# Side-chain replacements in a nanobody against FMN reductase NtaB

The target was FMN reductase (NADH) NtaB from Alphaproteobacteria.

Target sequence: MNAFDPTQDARAFRDALGAYATGVTVVTVPSADGPIGITANSFASVSLDPPLVLWSPAKSSKRFNYFTGAKHFAIHVLDAHQKQLCDGFTKNKSAFDGFDVSMNENNVPLIEGCLARFECSLHAEHDAGDHTIIIGQVTRAQSRDGLPLLFQSGKFVSLKG

Starting nanobody, numbered sequentially along the chain: QVQLVESGGGLVQAGGSLRLSCGASGTTFISWWTGWYRQASGKQRELVASITLNGATYYADSVKGRFTISRDNAKNTVYLQMNSLKPEDTAVYYCKALFSLSGKFKSYWGQGTQVTVSS

This is the structural model for those sequences.
């Protein structure tokens, strides 16, 4: 295993980042264009008091401007059986057709049946190179039992259950 | 089978008014979100106004103060009141609506209605 300069080997850097297994999320916001969602795997916890979470949209995403500056949003942790949700929002910002969706008091789209869901108000945004870190204060949360949809080394993987 | 039907388009002189209607048939459910778009010849379709189930509205800068979106839930109809019309408002106007039907979210487009504003 050889050390390398990540500015000189972007592929090796991406491969190293992929060693860290993540869940998969869909982040949703209201917009003038109707409900908007995006598949993301950058979710992390930040704080318990106050209850804070984060995720990081890429500045190059055509959806970036829907999410930066949004006062309210929701983060949905996907269940192992929800790959179709993941695939839908990977391809299409408006891929709500066929799913059970409601709206909260701030007009945020809420996808039902996910493993966990965090309804957030914007706490802070931080410029982070080719991404922006969005920190949300969680105002309402729910979860259920189940196995997560996981992503590692460019692949969807499963927990042995 | 949900259908959206636009009506109320036509020819009007500059400074005049029109009211567009987007009626939903084939469902008793009220739309979760409805938007009015317009497409002028040779241009991309643009969102003009929208309204949510909770009553939140949006207006494009080009129409603020002149256009008003509203909803009549008893008639399952969304209206676009267009006042102080200008020749640049000439376009085909389309409604798009999103519904929760039998526990499933579904979007629909109307066929469009022509608005022509003469100078």
């Amino acid at each position: 295993m050889n050390a390398f300069d990540p500015t000189q080997d972007a592929r090796a850097f991406r491969d190293a980042l992929g060693a860290y297994a993540t869940g998969v999320t869909v982040v949703t916001v209201p917009s003038a264009d109707g409900p908007i969602g995006i598949t993301a795997n950058s979710f992390a916890s930040v704080s318990l008091d106050p209850p804070l979470v984060l995720w990081s949209p890429a500045k190059s995403s055509k959806r970036f401007n829907y999410f930066t500056g949004a006062k309210h949003f929701a983060i949905h942790v996907l269940d192992a059986h929800q790959k179709q949700l993941c695939d839908g929002f990977t391809k299409n910002k408006s891929a709500f057709d066929g799913f059970d969706v409601s709206m909260n008091e701030n007009n945020v789209p809420l996808i039902e049946g996910c493993l966990a869901r965090f309804e957030c108000s914007l706490h802070a945004e931080h410029d982070a190179g080719d991404h922006t870190i969005i920190i949300g204060q969680v105002t309402r949360a729910q979860s259920r039992d189940g196995l997560p949809l996981l992503f590692q080394s460019g692949k969807f993987v499963s927990l042995k259950g | 089978q949900v259908q959206l039907v636009e009506s109320g388009g036509g020819l009007v002189q500059a400074g005049g008014s029109l009211r567009l209607s987007c009626g939903a048939s084939g469902t008793t459910f009220i739309s979760w979100w409805t938007g009015w778009y317009r497409q002028a010849s040779g241009k991309q379709r643009e969102l003009v106004a929208s309204i949510t189930l909770n009553g939140a509205t949006y207006y494009a800068d080009s129409v603020k103060g002149r256009f008003t979106i509203s909803r009549d839930n008893a008639k399952n109809t969304v209206y676009l009141q267009m006042n102080s019309l200008k020749p640049e408002d000439t376009a085909v106007y389309y409604c798009k609506a999103l519904f929760s039907l039998s526990g499933k979210f579904k979007s629909y487009w109307g066929q469009g209605t022509q608005v022509t504003v003469s100078s």

All structures and changes in binding described here were computed, and none was checked by experiment.

## L53→F, K106→F and S107→R

The first variant combined L53→F in CDR2 with K106→F and S107→R in CDR3, and was a much poorer predicted binder than the starting design. The binder's L53 and K106 had only grazed the target's M103 and D97, respectively, whereas S107 had hydrogen-bonded to D97 through both backbone and side chain. The variant could not be placed reliably on the target. Arginine may have been too long to reproduce serine's close-range bond, but the three replacements could not be judged separately. The starting design remained the running best.

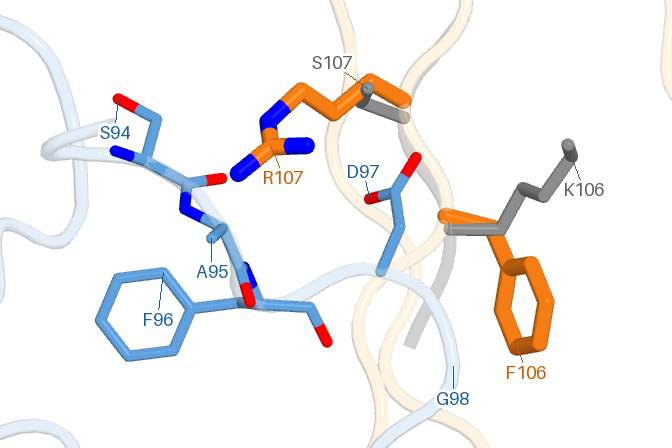
S107→R and K106→F overlaid on the starting design's pose near target residues S94 to G98, with old side chains gray, new ones orange and the target's residues blue. The close-ups each come from a single predicted structure, whose polar contacts are dashed; only those that persist from model to model count as bonds in the text.

## A56→T

A56→T, in CDR2, was predicted to improve binding and became the running best. Threonine, like alanine, only brushed the target's N107, so the local contact did not explain the gain. Elsewhere, the binder's W32 exchanged its packing on target P35 for V101, and W33 gained a hydrogen bond to the backbone of target A32. The binder's N54 and K104 stopped packing against target M103 and G98, respectively. The branched side chain may have subtly changed how the loops sat.

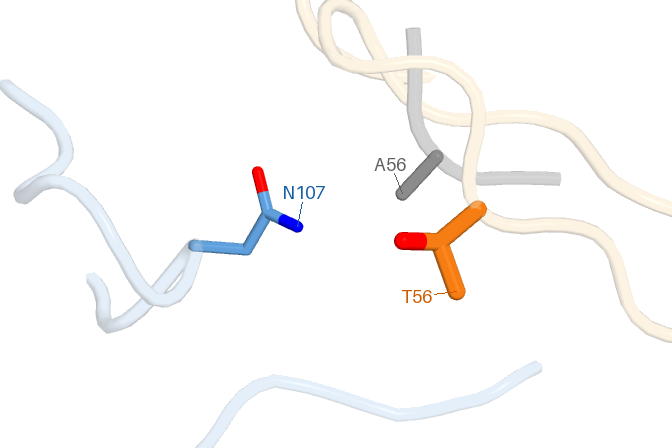
A56→T beside the target's N107.

## F105→L

With F105→L in CDR3, predicted binding was essentially unchanged. Phenylalanine had rested against the target's P35, F96 and V101 while its backbone hydrogen-bonded to those of G98 and F99. Leucine lost P35 but preserved the rest. The binder's T56 also gained a hydrogen bond to target N107, and its K104 settled against target F99. An aromatic ring thus seemed unnecessary in this hydrophobic patch. The running best kept F105.

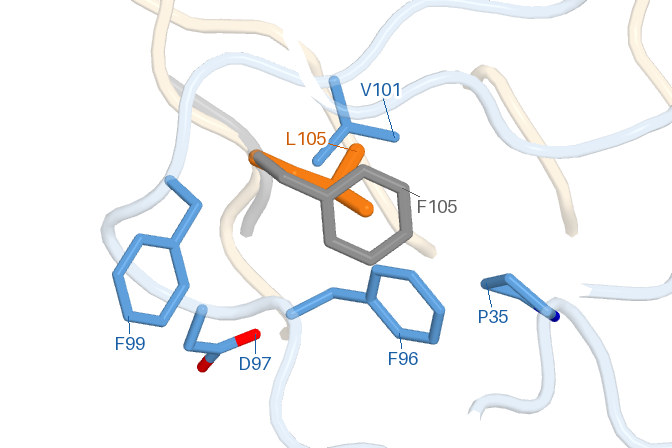
F105→L among the target's P35, F96, D97, F99 and V101.

## L98→D, G103→F and F105→Y

Computed binding went down sharply when L98→D, G103→F and F105→Y were made together in CDR3. The binder's L98 had packed against target P35, G103 had lain lightly along target F99, D100 and V101, and F105 had occupied the hydrophobic patch. No trustworthy pose emerged for the variant. A carboxylate beside proline, a ring in place of glycine and a hydroxyl among nonpolar groups were all plausible liabilities, though none could be singled out. All three were discarded.

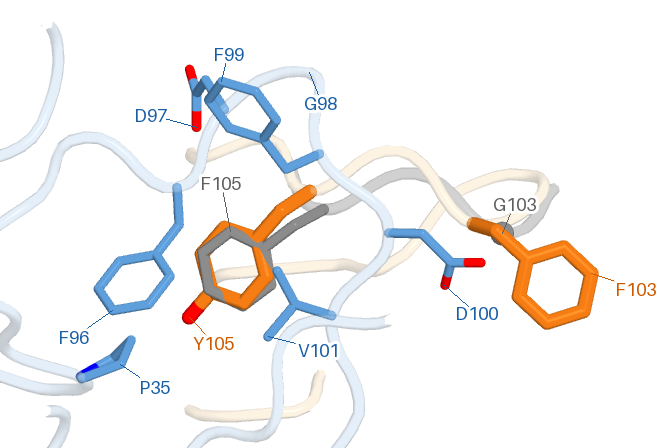
F105→Y and G103→F with the target's P35 and F96 to V101.

## F105→L, K106→R and S107→T

The CDR3 combination of F105→L, K106→R and S107→T gave a better predicted binder, and all three entered the running best. L105 kept the backbone bonds and the packing on target F96, but lost P35 and V101. R106 skimmed target D97 and now G98 as well, while T107 preserved serine's hydrogen bonds to D97. The binder's W32 and K104 regained their packing on target P35 and G98, respectively, and T56 hydrogen-bonded to target N107.

Because F105→L alone had been neutral, the gain probably came from one of its partners or from the combination. Threonine retains the short reach of serine's hydroxyl, and its branching suits an extended backbone.

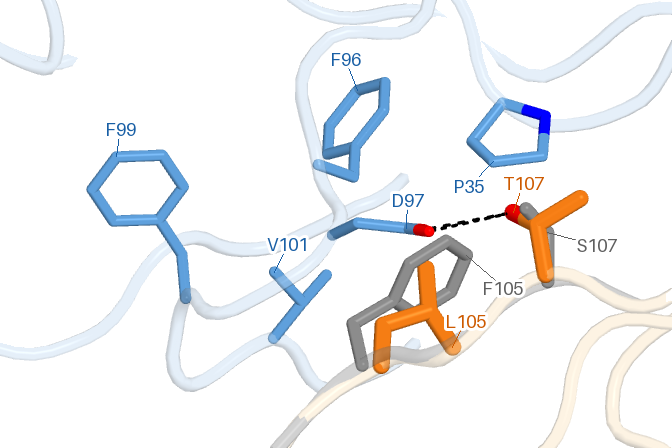
F105→L and S107→T with the target's P35, F96, D97, F99 and V101.

## S100→L

Predicted binding was greatly reduced by S100→L in CDR3, which was not retained. Serine had made no lasting contact with the target, and leucine only just reached its V101. The binder's K104 even gained packing on target F99 and a salt bridge to target D100, so the contacts did not account for the loss. Perhaps a small polar residue was needed for the shape of the loop itself.

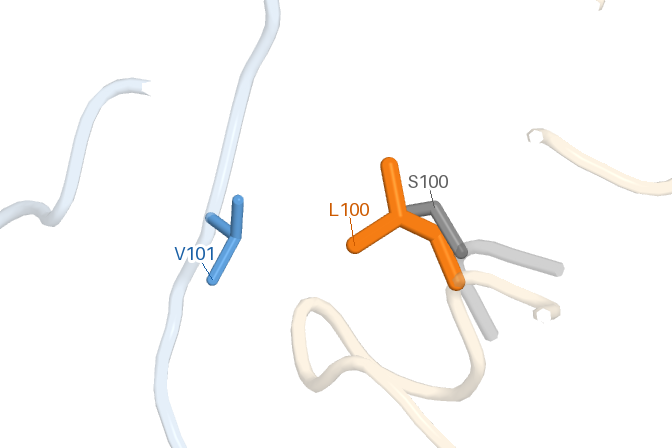
S100→L near the target's V101.

## L98→I

L98→I, also in CDR3, left predicted binding about the same. Isoleucine packed against the target's P35 as leucine had, and the binder's K104 picked up a contact with target F99. The proline ring apparently accepted either shape of aliphatic side chain. L98 stayed in the running best.

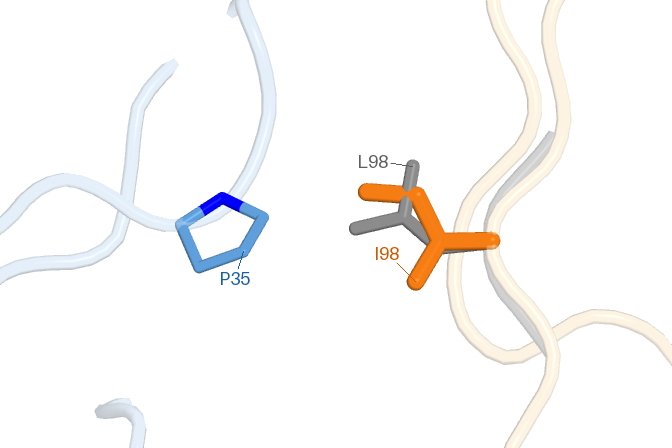
L98→I against the target's P35.

## T56→I

Computed binding hardly moved with T56→I in CDR2. Threonine's hydrogen bond to the target's N107 disappeared, and isoleucine made only glancing contact there. That bond therefore seemed to contribute little. Both residues branch at the β-carbon, unlike alanine, which suggested that shape mattered more here than the hydroxyl. The running best kept T56.

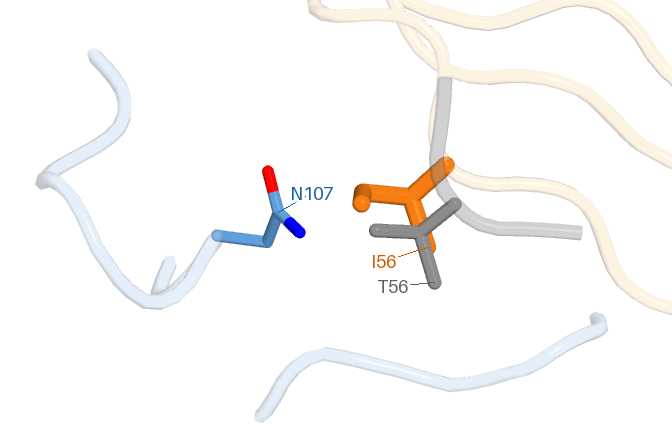
T56→I next to the target's N107.

## Y58→Q

Y58→Q in CDR2 was predicted to impair binding severely and was dropped. Tyrosine had packed against A32 in a target loop, which the binder's W33, L47 and S50 also contacted. With glutamine, the position of the nanobody on the target became uncertain. A flexible amide was probably a poor substitute for the broad, flat face that the ring offered this small residue.

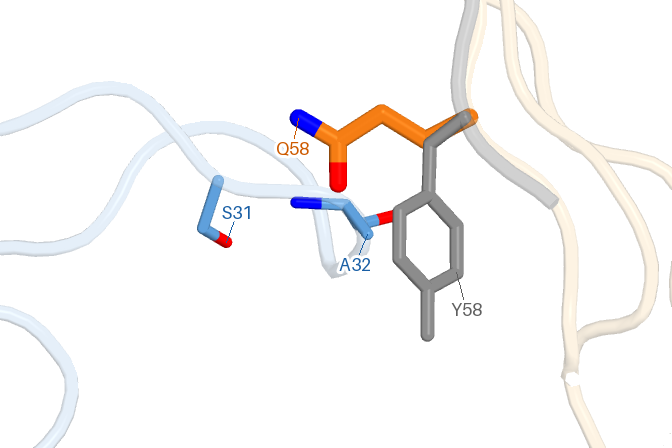
Y58→Q by the target's S31 and A32.

## W32→T

The variant carrying W32→T in CDR1 was a poorer predicted binder. Tryptophan had spread across the target's P35, V101, S102, M103 and P109, whereas threonine made only marginal contact with M103 and N107. The binder's T56 also lost its hydrogen bond to target N107. Threonine was probably too short and polar to pack usefully on this largely nonpolar surface, and the running best kept W32.

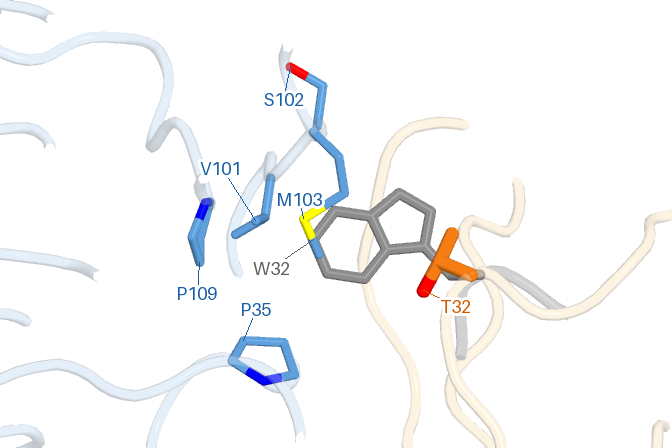
W32→T with the target's P35, V101, S102, M103 and P109.

## G103→Y

G103→Y in CDR3 reduced predicted binding and was set aside. Glycine had lightly touched the target's F99 and D100. Tyrosine extended this to V101 without packing firmly, and the binder's K104 gained contact with target F99. No lost contact explained the result. Glycine permits backbone angles that other residues resist, so the ring may have strained the loop, as phenylalanine might have done in the earlier combination.

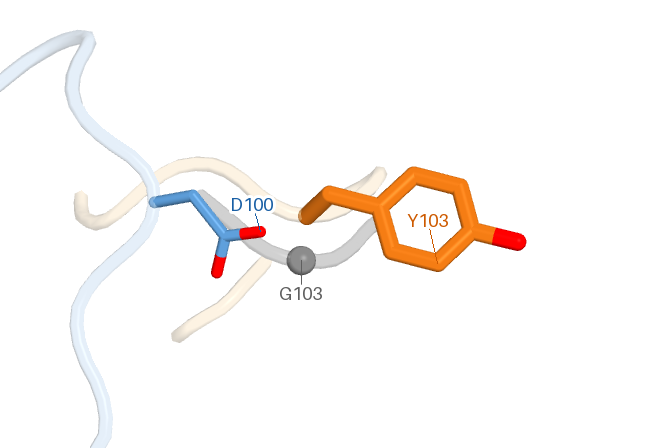
G103→Y near the target's D100.

## T107→N

With T107→N in CDR3, computed binding went down steeply, and threonine was kept. Asparagine still hydrogen-bonded to the target's D97 through backbone and side chain, and the binder's K104 added packing on target F99. The contacts thus gave no clear reason for so large a loss. An amide may have met the aspartate with less favorable geometry than a short hydroxyl side chain, or fitted the extended backbone less well.

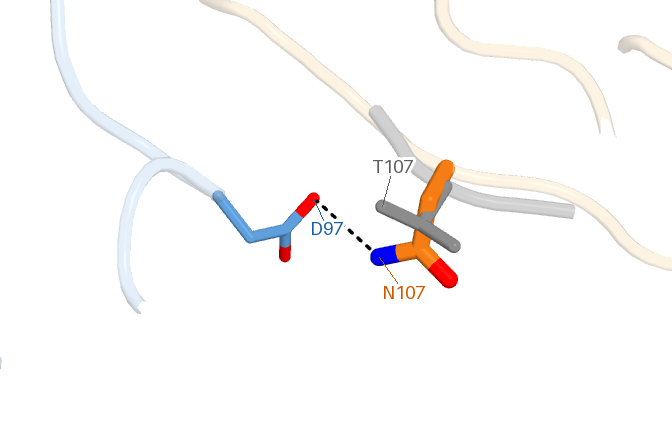
T107→N beside the target's D97.

## K104→Y

K104→Y in CDR3 made a far poorer predicted binder and was not carried forward. Lysine had packed against the target's G98 and hydrogen-bonded to its backbone. Tyrosine covered more of that loop, lying against G98, F99 and D100, but lost the hydrogen bond. It also removed a positive charge near target D97 and D100. A flexible cation apparently suited this acidic loop better than extra packing did.

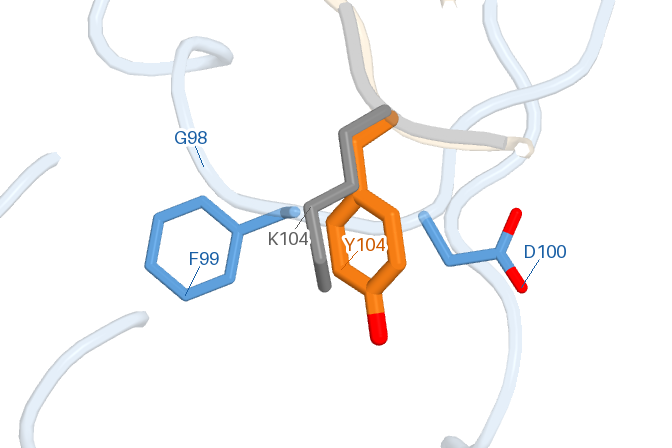
K104→Y along the target's G98, F99 and D100.

## T107→K

Predicted binding was reduced by T107→K in CDR3, so the running best was unaltered. Lysine kept the backbone hydrogen bond to the target's D97 but lost the side-chain bond, and formed no salt bridge despite its charge. Its amine probably lay too far out along the side chain. Together with the asparagine result, this suggested a specific preference for a short side chain bearing a hydroxyl.

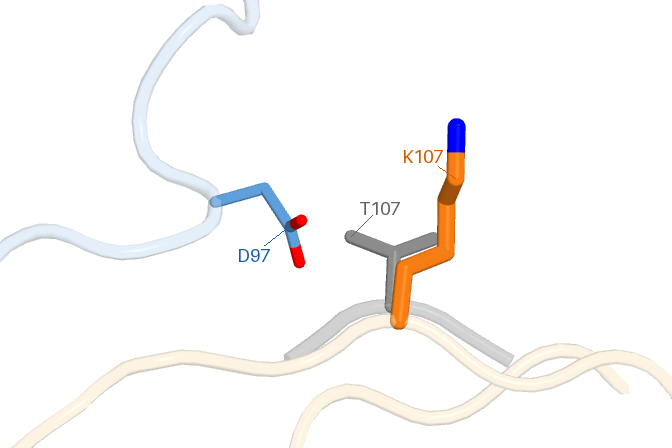
T107→K beside the target's D97.

## T57→A, S100→L and S102→R

Combining T57→A in CDR2 with S100→L and S102→R in CDR3 was predicted to impair binding greatly, and none was kept. Binder positions 57 and 102 had no persistent target contact before or after. L100 now packed against target V101, the binder's G103 formed a backbone hydrogen bond with that valine, and K104 made a salt bridge to target D100. These added contacts did not explain the decline. S100→L had caused a large predicted loss alone and was the likeliest cause, leaving the effects of the other two unknown.

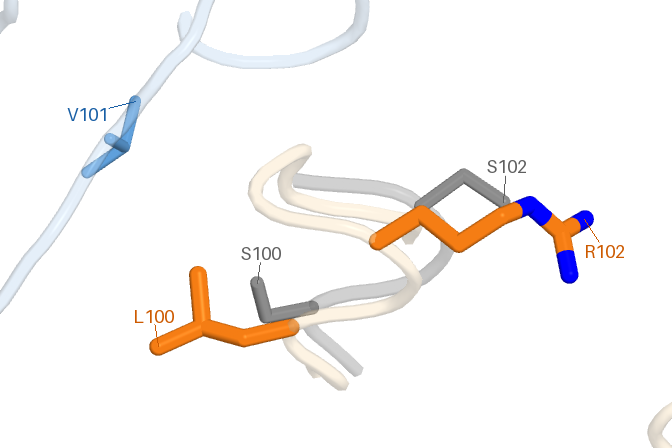
S100→L and S102→R with the target's V101.

## W32→L

W32→L in CDR1 improved predicted binding and became the running best. Of tryptophan's packing against the target's P35, V101, S102, M103 and P109, leucine retained only M103. In CDR2, however, the binder's T52 gained a hydrogen bond to target N107, and N54 gained one to the backbone of target E105. Leucine may have been long and nonpolar enough to engage the methionine, which threonine had failed to do, yet compact enough to let CDR2 settle more favorably.

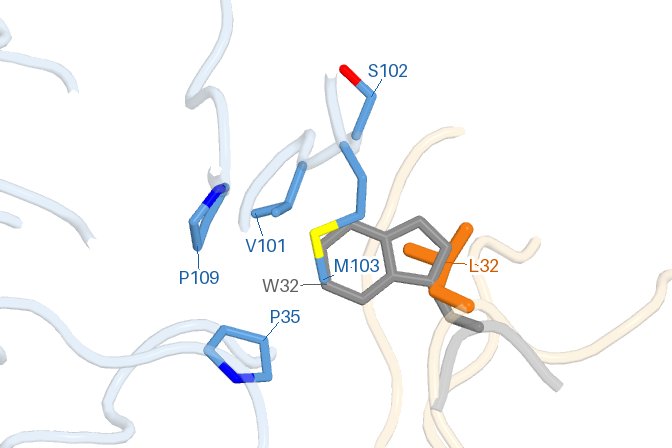
W32→L with the target's P35, V101, S102, M103 and P109.

## The final design

The best design overall carried W32→L, A56→T, F105→L, K106→R and S107→T. It was a much better predicted binder than the starting nanobody, and its interface was modelled with confidence.

Final sequence: QVQLVESGGGLVQAGGSLRLSCGASGTTFISLWTGWYRQASGKQRELVASITLNGTTYYADSVKGRFTISRDNAKNTVYLQMNSLKPEDTAVYYCKALFSLSGKLRTYWGQGTQVTVSS

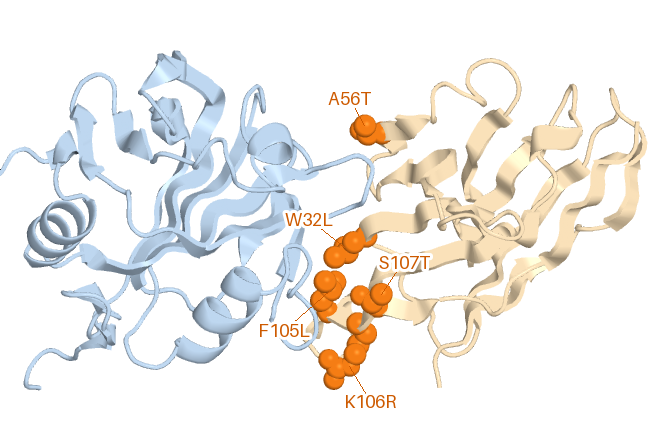
The final complex, with the target pale blue, the binder pale orange and side chains that differ from the start shown as orange spheres.

## What this target wants from a binder

Along the target's F96 to V101, the predictions favored a CDR3 that paired its backbone with G98 and F99. Binder position 105 took either leucine or phenylalanine against target F96 and V101. Position 107 favored threonine or serine to hydrogen-bond with target D97, and position 104 preferred lysine to tyrosine. Arginine at 106 belonged to an improved combination but was never tested alone.

Around the target's A32 to P35, the predictions favored tyrosine at binder position 58 and accepted leucine or isoleucine at 98. The binder's W33, L47 and S50 also held this region, though they were never varied. At target M103, leucine at binder position 32 did better than tryptophan or threonine. The binder's T52, N54 and T56 hydrogen-bonded to target N107, although position 56 did about as well with isoleucine.

The predictions argued against bulky residues at binder positions 100 and 103, asparagine or lysine at 107, glutamine at 58, threonine at 32 and tyrosine at 104. More contact was an unreliable guide: several variants that touched more of the target were poorer predicted binders, while a smaller hydrophobic residue at position 32 made a better one.